Engineer: The target is a nitroreductase from Actinomycetes, with the sequence: MDWSRENAEQYMSSGGTEGTEMKGKPVVLLTTVGAKTGKLRKTPLMRVEHNGQYAIVASLGGAPKHPVWYHNVVKNPRVELQDGTVTGDYDAREVFGDEKAQWWERAVAAWPDYADYQQKTDREIPVFVLTPVG

The starting minibinder is: DIEEIFNFFIKLFEEGDENSFYYVEEFIEDFGDMAEFETDEEKKRQLEKLREILEYLIKLKKEKQ

The two are predicted to dock like this:
Amino acid sequence: MDWSRENAEQYMSSGGTEGTEMKGKPVVLLTTVGAKTGKLRKTPLMRVEHNGQYAIVASLGGAPKHPVWYHNVVKNPRVELQDGTVTGDYDAREVFGDEKAQWWERAVAAWPDYADYQQKTDREIPVFVLTPVG
Amino acid sequence: DIEEIFNFFIKLFEEGDENSFYYVEEFIEDFGDMAEFETDEEKKRQLEKLREILEYLIKLKKEKQ
């Protein structure tokens, strides 16, 4: 099994040196605050990085509804992202239009399956851009 | 529609490759969140049952590997 919740635990416990890839592509760990629970939720996502900013893509494999973490980010846009051994705080901003198209191209370059996922659903898959906090 | 979403993940489980199981596992966690805050008791029970089915299927798949 290339990637699972067990790999996310290995990612965290190794400090970002193990469990960091899916199909040979790098993965990051997003931490959000549960919109209703207030509990921290960790979600492994494909790494999409450009000039110190990241994109996080709410694809849920092309499912017809947004993943729950999308709603967590909308309610509380201050998130944590672990990229390998480096962890930082970021402010998330959902992007649209031309800016989304640019980041979508970067996302598909990092993980080509995103294009397939969009074809499976009528919802427009959301993209957030993460900017480092201070 | 919960039936539509469940059927999507059943199909993904049956036809998918390794990365498909990652999305099924992500969705199982989503079921937990959805059920915790569902106020309609019948819908809550339905969500919990559907989650249990997916968890069982994932367990069986991992044991066969």

Analyst: Every structure and every effect on binding here is a computer prediction, not a measurement.

Engineer: The first design makes I5V and D30T in the binder. I5, in helix 1, rests on target P64 and K65. D30, in helix 2, forms a salt bridge with target R41 and a hydrogen bond to the backbone of V68. What happens?

Analyst: It ranks lower than the start, which remains the incumbent. No reliable complex emerges. Threonine lacks the charge to pair with R41, a plausible cost, though the edits aren't separated here.

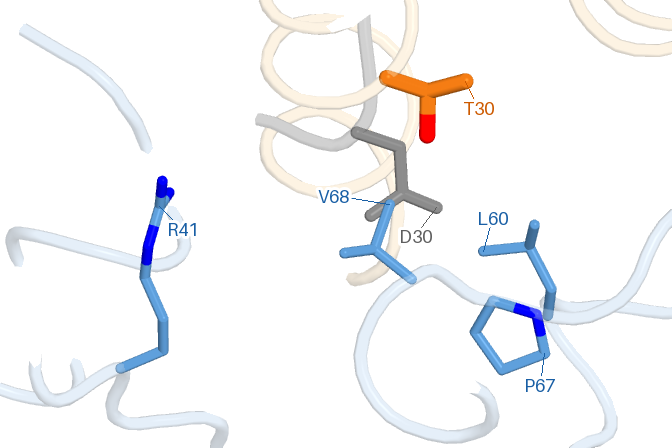
D30T near target R41, L60, P67 and V68, with the old side chain gray, the new one orange and target residues blue. Only one of the repeated predictions is pictured each time, with dashes for its possible hydrogen bonds; some don't hold up in repeat predictions, and the text doesn't count them.

Engineer: What about E4I, K62E and Q65A? Binder E4 lies against target P64, while K62 and Q65, at the binder's far end, only graze target E6 and M1.

Analyst: Together they are expected to reduce affinity. The binder's placement becomes uncertain. K62E could put like charges near target E6, but any of the three may be responsible.

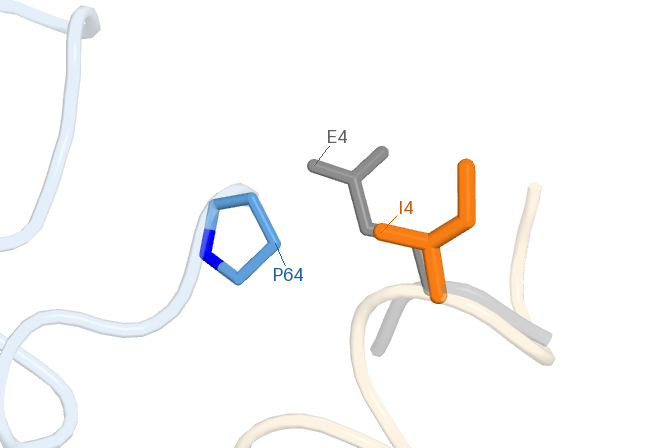
E4I beside target P64, overlaid on the earlier design's pose.

Engineer: L12 in helix 1 just brushes target K120. How does L12E do?

Analyst: It is predicted to be harmless, but no better, and isn't kept. The glutamate forms a salt bridge with K120, and binder F8 shifts from target G61 to K120. An exposed charge pair may gain little over contact with water.

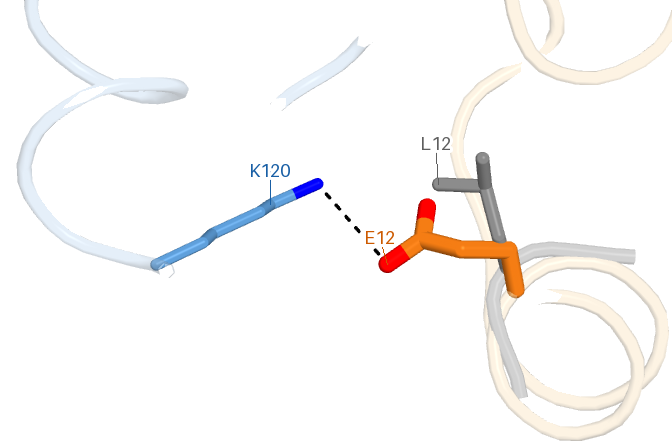
L12E beside target K120.

Engineer: D33 in helix 2 pairs with target R41 and leans on V68. And D33Y?

Analyst: Predicted binding is weaker, with no dependable docking. A bulky, neutral ring is probably a poor substitute for a small acid next to that arginine.

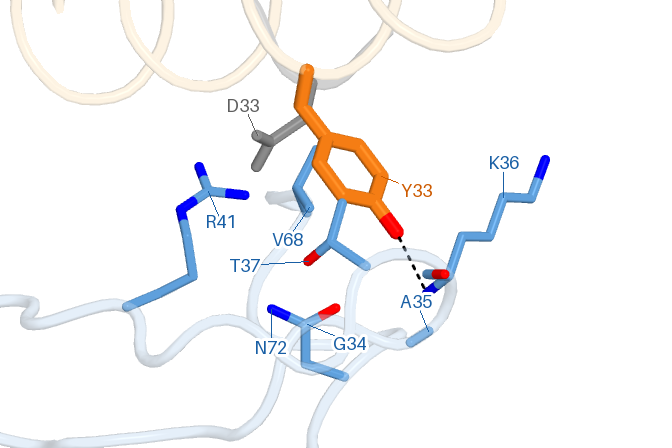
D33Y among target residues including K36, T37, R41 and V68.

Engineer: Take N19D with Y23R. Loop residue N19 touches target W111 and hydrogen-bonds to D113 and Y117. Y23, in helix 2, covers target L60 and G61 and also bonds to Y117.

Analyst: The pair is predicted to be harmful. The binding mode is left unresolved. Aspartate might repel D113, and arginine gives up aromatic packing, so both are suspects.

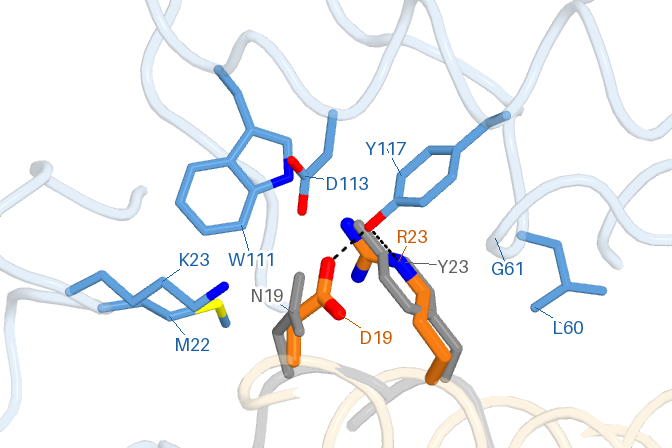
N19D and Y23R near target residues including L60, W111, D113 and Y117.

Engineer: Y22 in helix 2 nestles against target W3, M22 and P44, hydrogen-bonding to the P44 backbone. What does Y22F do?

Analyst: It ranks about level, so the incumbent stays. Phenylalanine loses the hydrogen bond but keeps the packing and adds target L45 and M46. The hydroxyl seems dispensable in this largely nonpolar pocket.

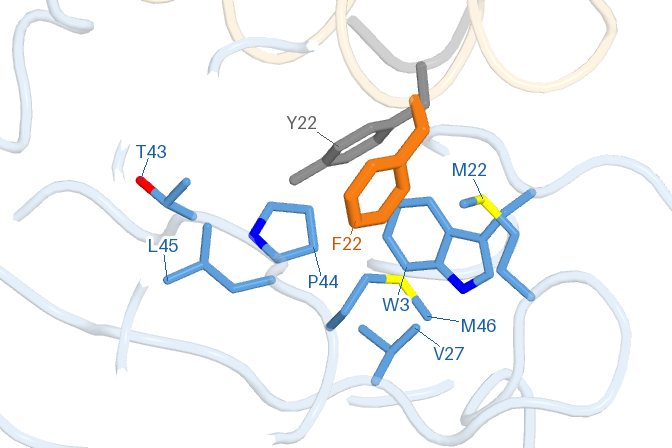
Y22F among target residues including W3, M22, P44, L45 and M46.

Engineer: Suppose Y22F comes with I5V and E42R. Y22 sits in that pocket, I5 on target P64 and K65, and E42, in helix 3, has no lasting target contact.

Analyst: This design ranks higher and becomes the incumbent, with all three edits. V5 keeps its neighbours, F22 adds target V27 and L45, and R42 still makes no stable contact. Binder N19 gains a hydrogen bond to target K23. Y22F alone was neutral, and the contacts don't reveal what supplies the gain.

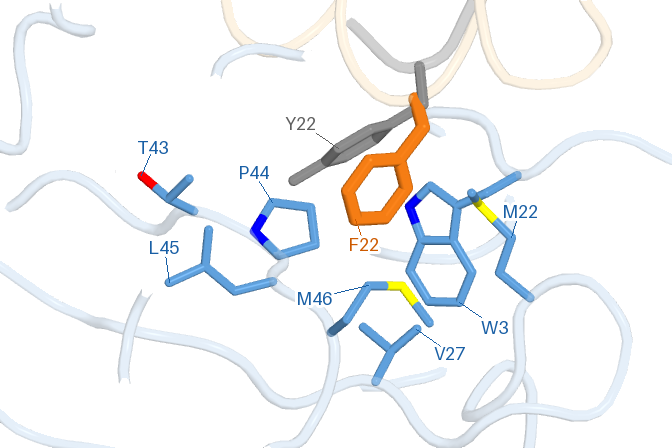
Y22F among target residues including W3, M22, V27, P44 and L45.

Engineer: Now E18W and F22M. Binder E18, in the loop, has a salt bridge with target K23, and F22 fills the pocket by target W3.

Analyst: They are expected to enhance affinity, and both are carried forward. W18 has no persistent partner, and binder M22 touches target W3 and W111. Binder E25 and E55 both gain salt bridges with target R5. Perhaps the binder settles into better charge pairing, but neither edit can claim that alone.

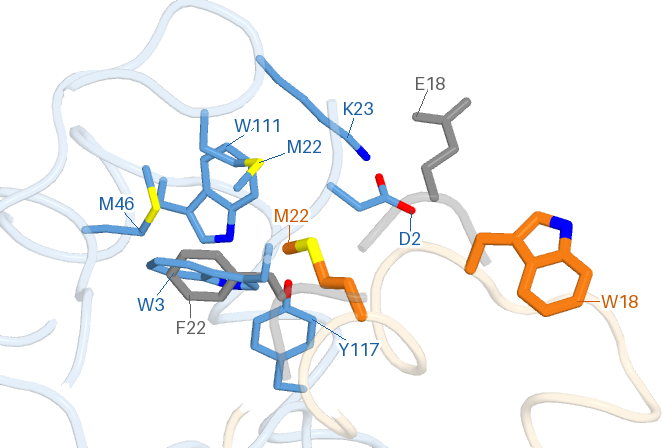
F22M and E18W near target residues including W3, M22, K23 and W111.

Engineer: E25 in helix 2 lies against target S4 and R5, pairing with the arginine's charge. What of E25M?

Analyst: Predicted binding is much weaker, and no credible arrangement is found. Methionine has comparable reach but no charge, which suggests R5 needs an acidic partner.

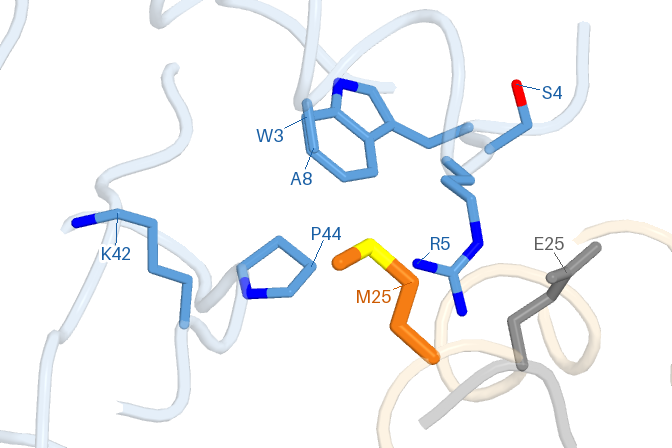
E25M near target residues including W3, S4 and R5.

Engineer: How about E36L and E55D? E36 in helix 2 forms a salt bridge with target K39, and E55 in helix 3 with target R5.

Analyst: That design ranks far lower. It lacks a trustworthy pose. Leucine removes one charge, and the shorter aspartate may fall short of R5; either could matter.

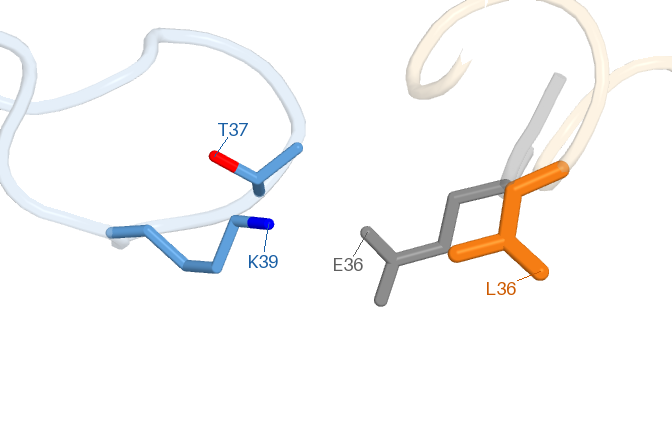
E36L beside target T37 and K39.

Engineer: Consider D17F, N19E and E29S. In the binder's loop, D17 pairs with target K120, and N19 hydrogen-bonds to target K23 and Y117. E29, in helix 2, skims target R5 and R41.

Analyst: The set is predicted to be very harmful. Where the binder sits becomes unclear. Two acids near positive target residues disappear, a possible cause, but N19E may contribute too.

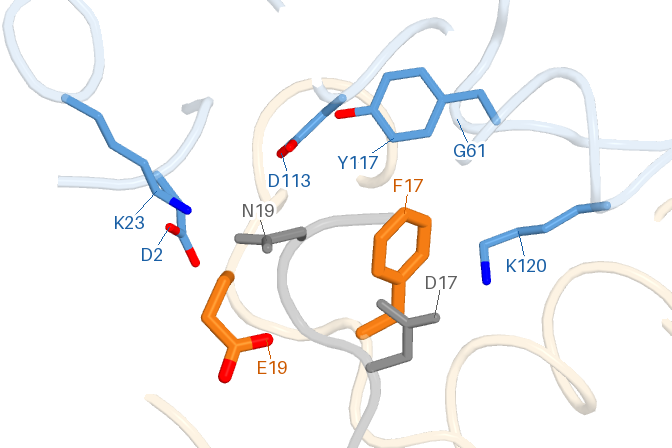
N19E and D17F near target residues including K23, Y117 and K120, overlaid on the earlier design's pose.

Engineer: And F37E with I58L? F37, in helix 2, rests on target K36 and T37. I58, in helix 3, hardly reaches target R5.

Analyst: Predicted binding is about unchanged, and neither is kept. E37 retains the packing and adds a salt bridge to K36, while L58 stays marginal. This edge of the site apparently doesn't require a ring.

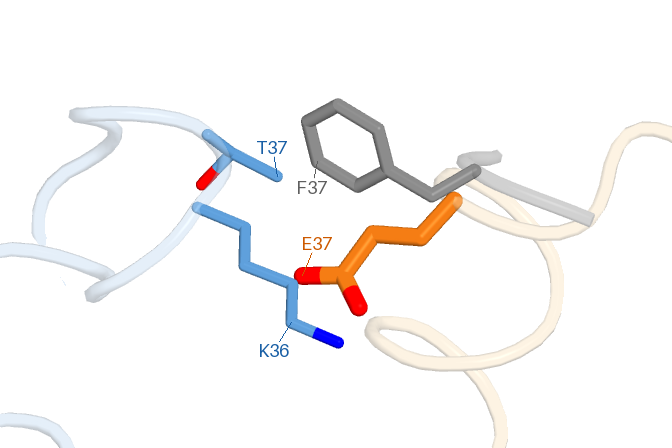
F37E beside target K36 and T37.

Engineer: D30 still holds target R41 and the V68 backbone. What follows from D30W?

Analyst: It is expected to reduce affinity sharply. Tryptophan lies against target K65 and V68, but the salt bridge and backbone hydrogen bond are gone. Packing seems unable to replace them, which also fits the earlier design containing D30T.

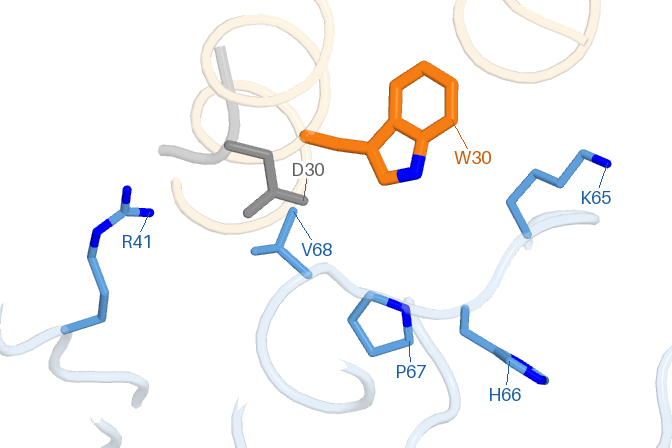
D30W near target R41, K65, H66, P67 and V68.

Engineer: F27 in helix 2 makes only glancing contact with target L60. What about F27A?

Analyst: It is predicted to be helpful, giving a new incumbent. Alanine also scarcely meets L60, but binder F21 gains packing and a backbone hydrogen bond with target D2, and binder M22 reaches target M46. Removing bulk may let the helix seat better, an indirect effect.

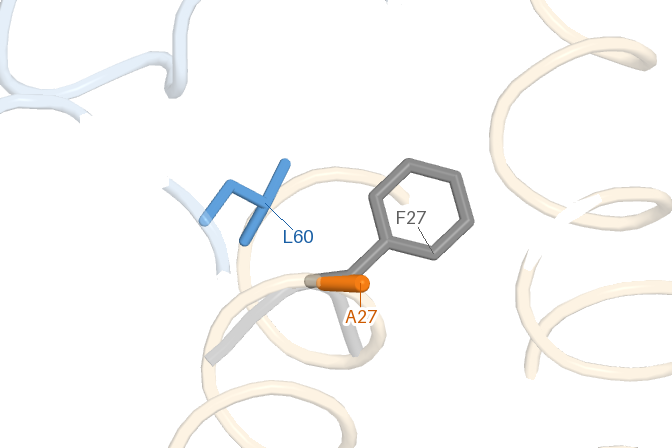
F27A beside target L60.

Engineer: E25 now touches target S4 and R5 and hydrogen-bonds to the R5 backbone, with target E6, a like charge, close by. How does E25T fare?

Analyst: It ranks far below the incumbent. Threonine still touches S4 and R5 but loses the hydrogen bond. Any relief from E6 seems outweighed by losing the long acidic side chain.

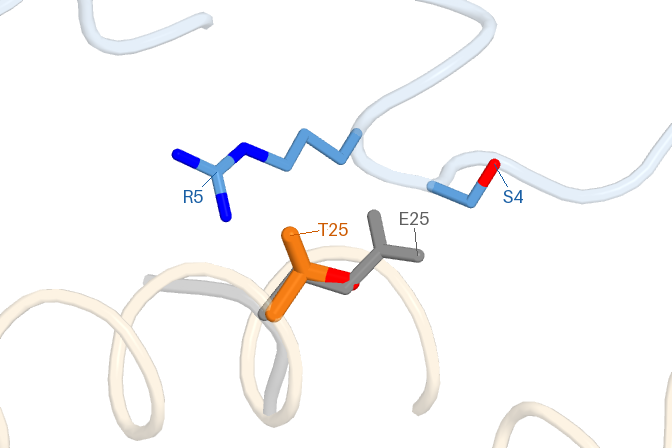
E25T beside target S4 and R5.

Engineer: E36 has its salt bridge to target K39. And E36I alone?

Analyst: It is predicted to be harmless, without a gain, so E36 stays. Isoleucine makes no regular target contact, so that bridge looks optional. This points toward E55D in the earlier pair, though leucine and isoleucine may behave differently.

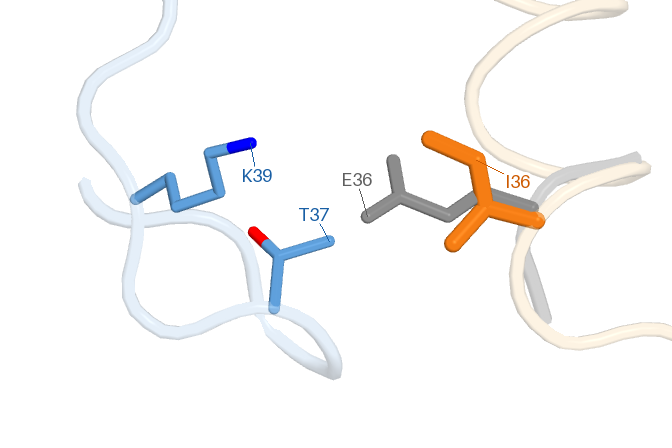
E36I near target T37 and K39.

Engineer: L12 still only grazes target K120. What does L12E do in this incumbent?

Analyst: Predicted binding is stronger, and the edit is adopted. E12 pairs with K120, binder F9 regains target L60, and binder S20 settles against target D2 and W3. The same bridge brought no gain in the starting design, so its value probably depends on the intervening edits.

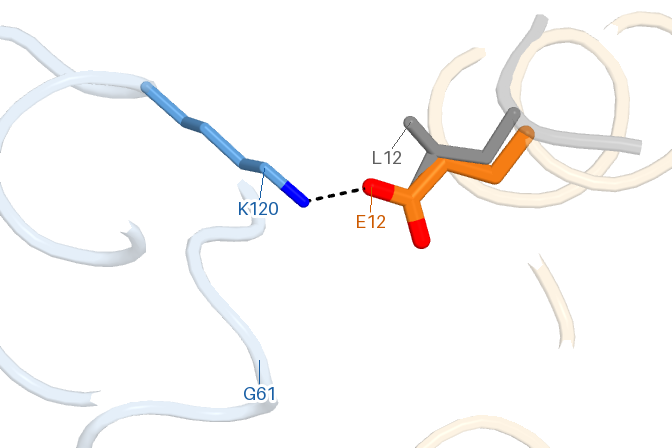
L12E near target G61 and K120.

Engineer: Here E25 touches target S4 and holds R5 by both a salt bridge and a backbone hydrogen bond. What about E25M now?

Analyst: It is expected to reduce affinity, so E25 stays. Methionine lies along R5 with neither polar link, and binder F21 loses its backbone hydrogen bond to target W3. Again, nonpolar contact seems a poor replacement for glutamate.

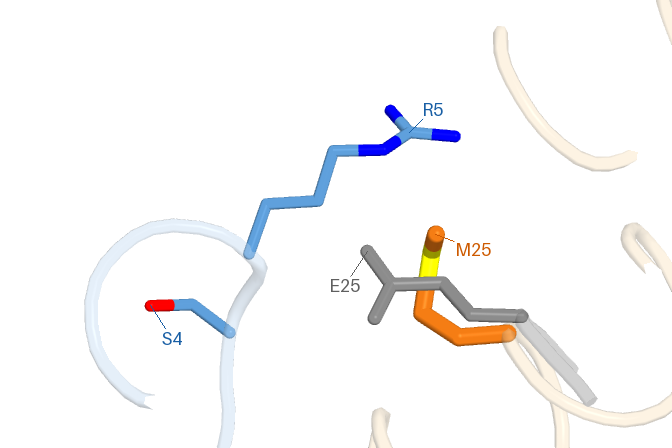
E25M beside target S4 and R5.

Engineer: Which design is best overall?

Analyst: The one carrying I5V, L12E, E18W, Y22M, F27A and E42R. It ranks far higher than the start, and its interface is predicted with confidence.

Its sequence is: DIEEVFNFFIKEFEEGDWNSFMYVEEAIEDFGDMAEFETDERKKRQLEKLREILEYLIKLKKEKQ

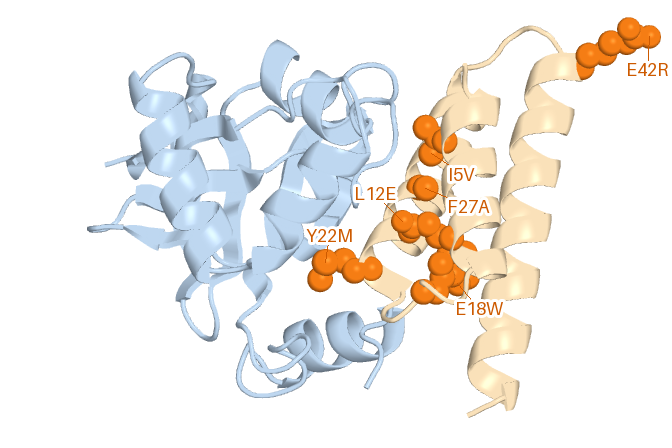
The final complex, with the target pale blue, the binder pale orange and side chains that differ from the start as orange spheres.

Engineer: What does this target want from a binder?

Analyst: The predictions favor acids facing its arginines, mostly from helix 2. Binder E25 holds target R5, joined by E55 from helix 3. Binder D30 and D33 pair with target R41, and D30 also bonds to the V68 backbone. Positions 25, 30 and 33 have the clearest evidence, since single edits there all rank lower.

They also favor nonpolar packing: methionine or an aromatic ring at binder position 22, by target W3 and P44. In the final model, binder Y23 and F9 cover target L60, and F8 covers target G61 to P64, though none of these is tested alone. A small side chain suits binder position 27, and glutamate at 12 can help by pairing with target K120. Binder positions 36 and 37 look tolerant.

The predictions argue against trading the central acids for neutral side chains, however well those pack, and against assuming that every added salt bridge helps.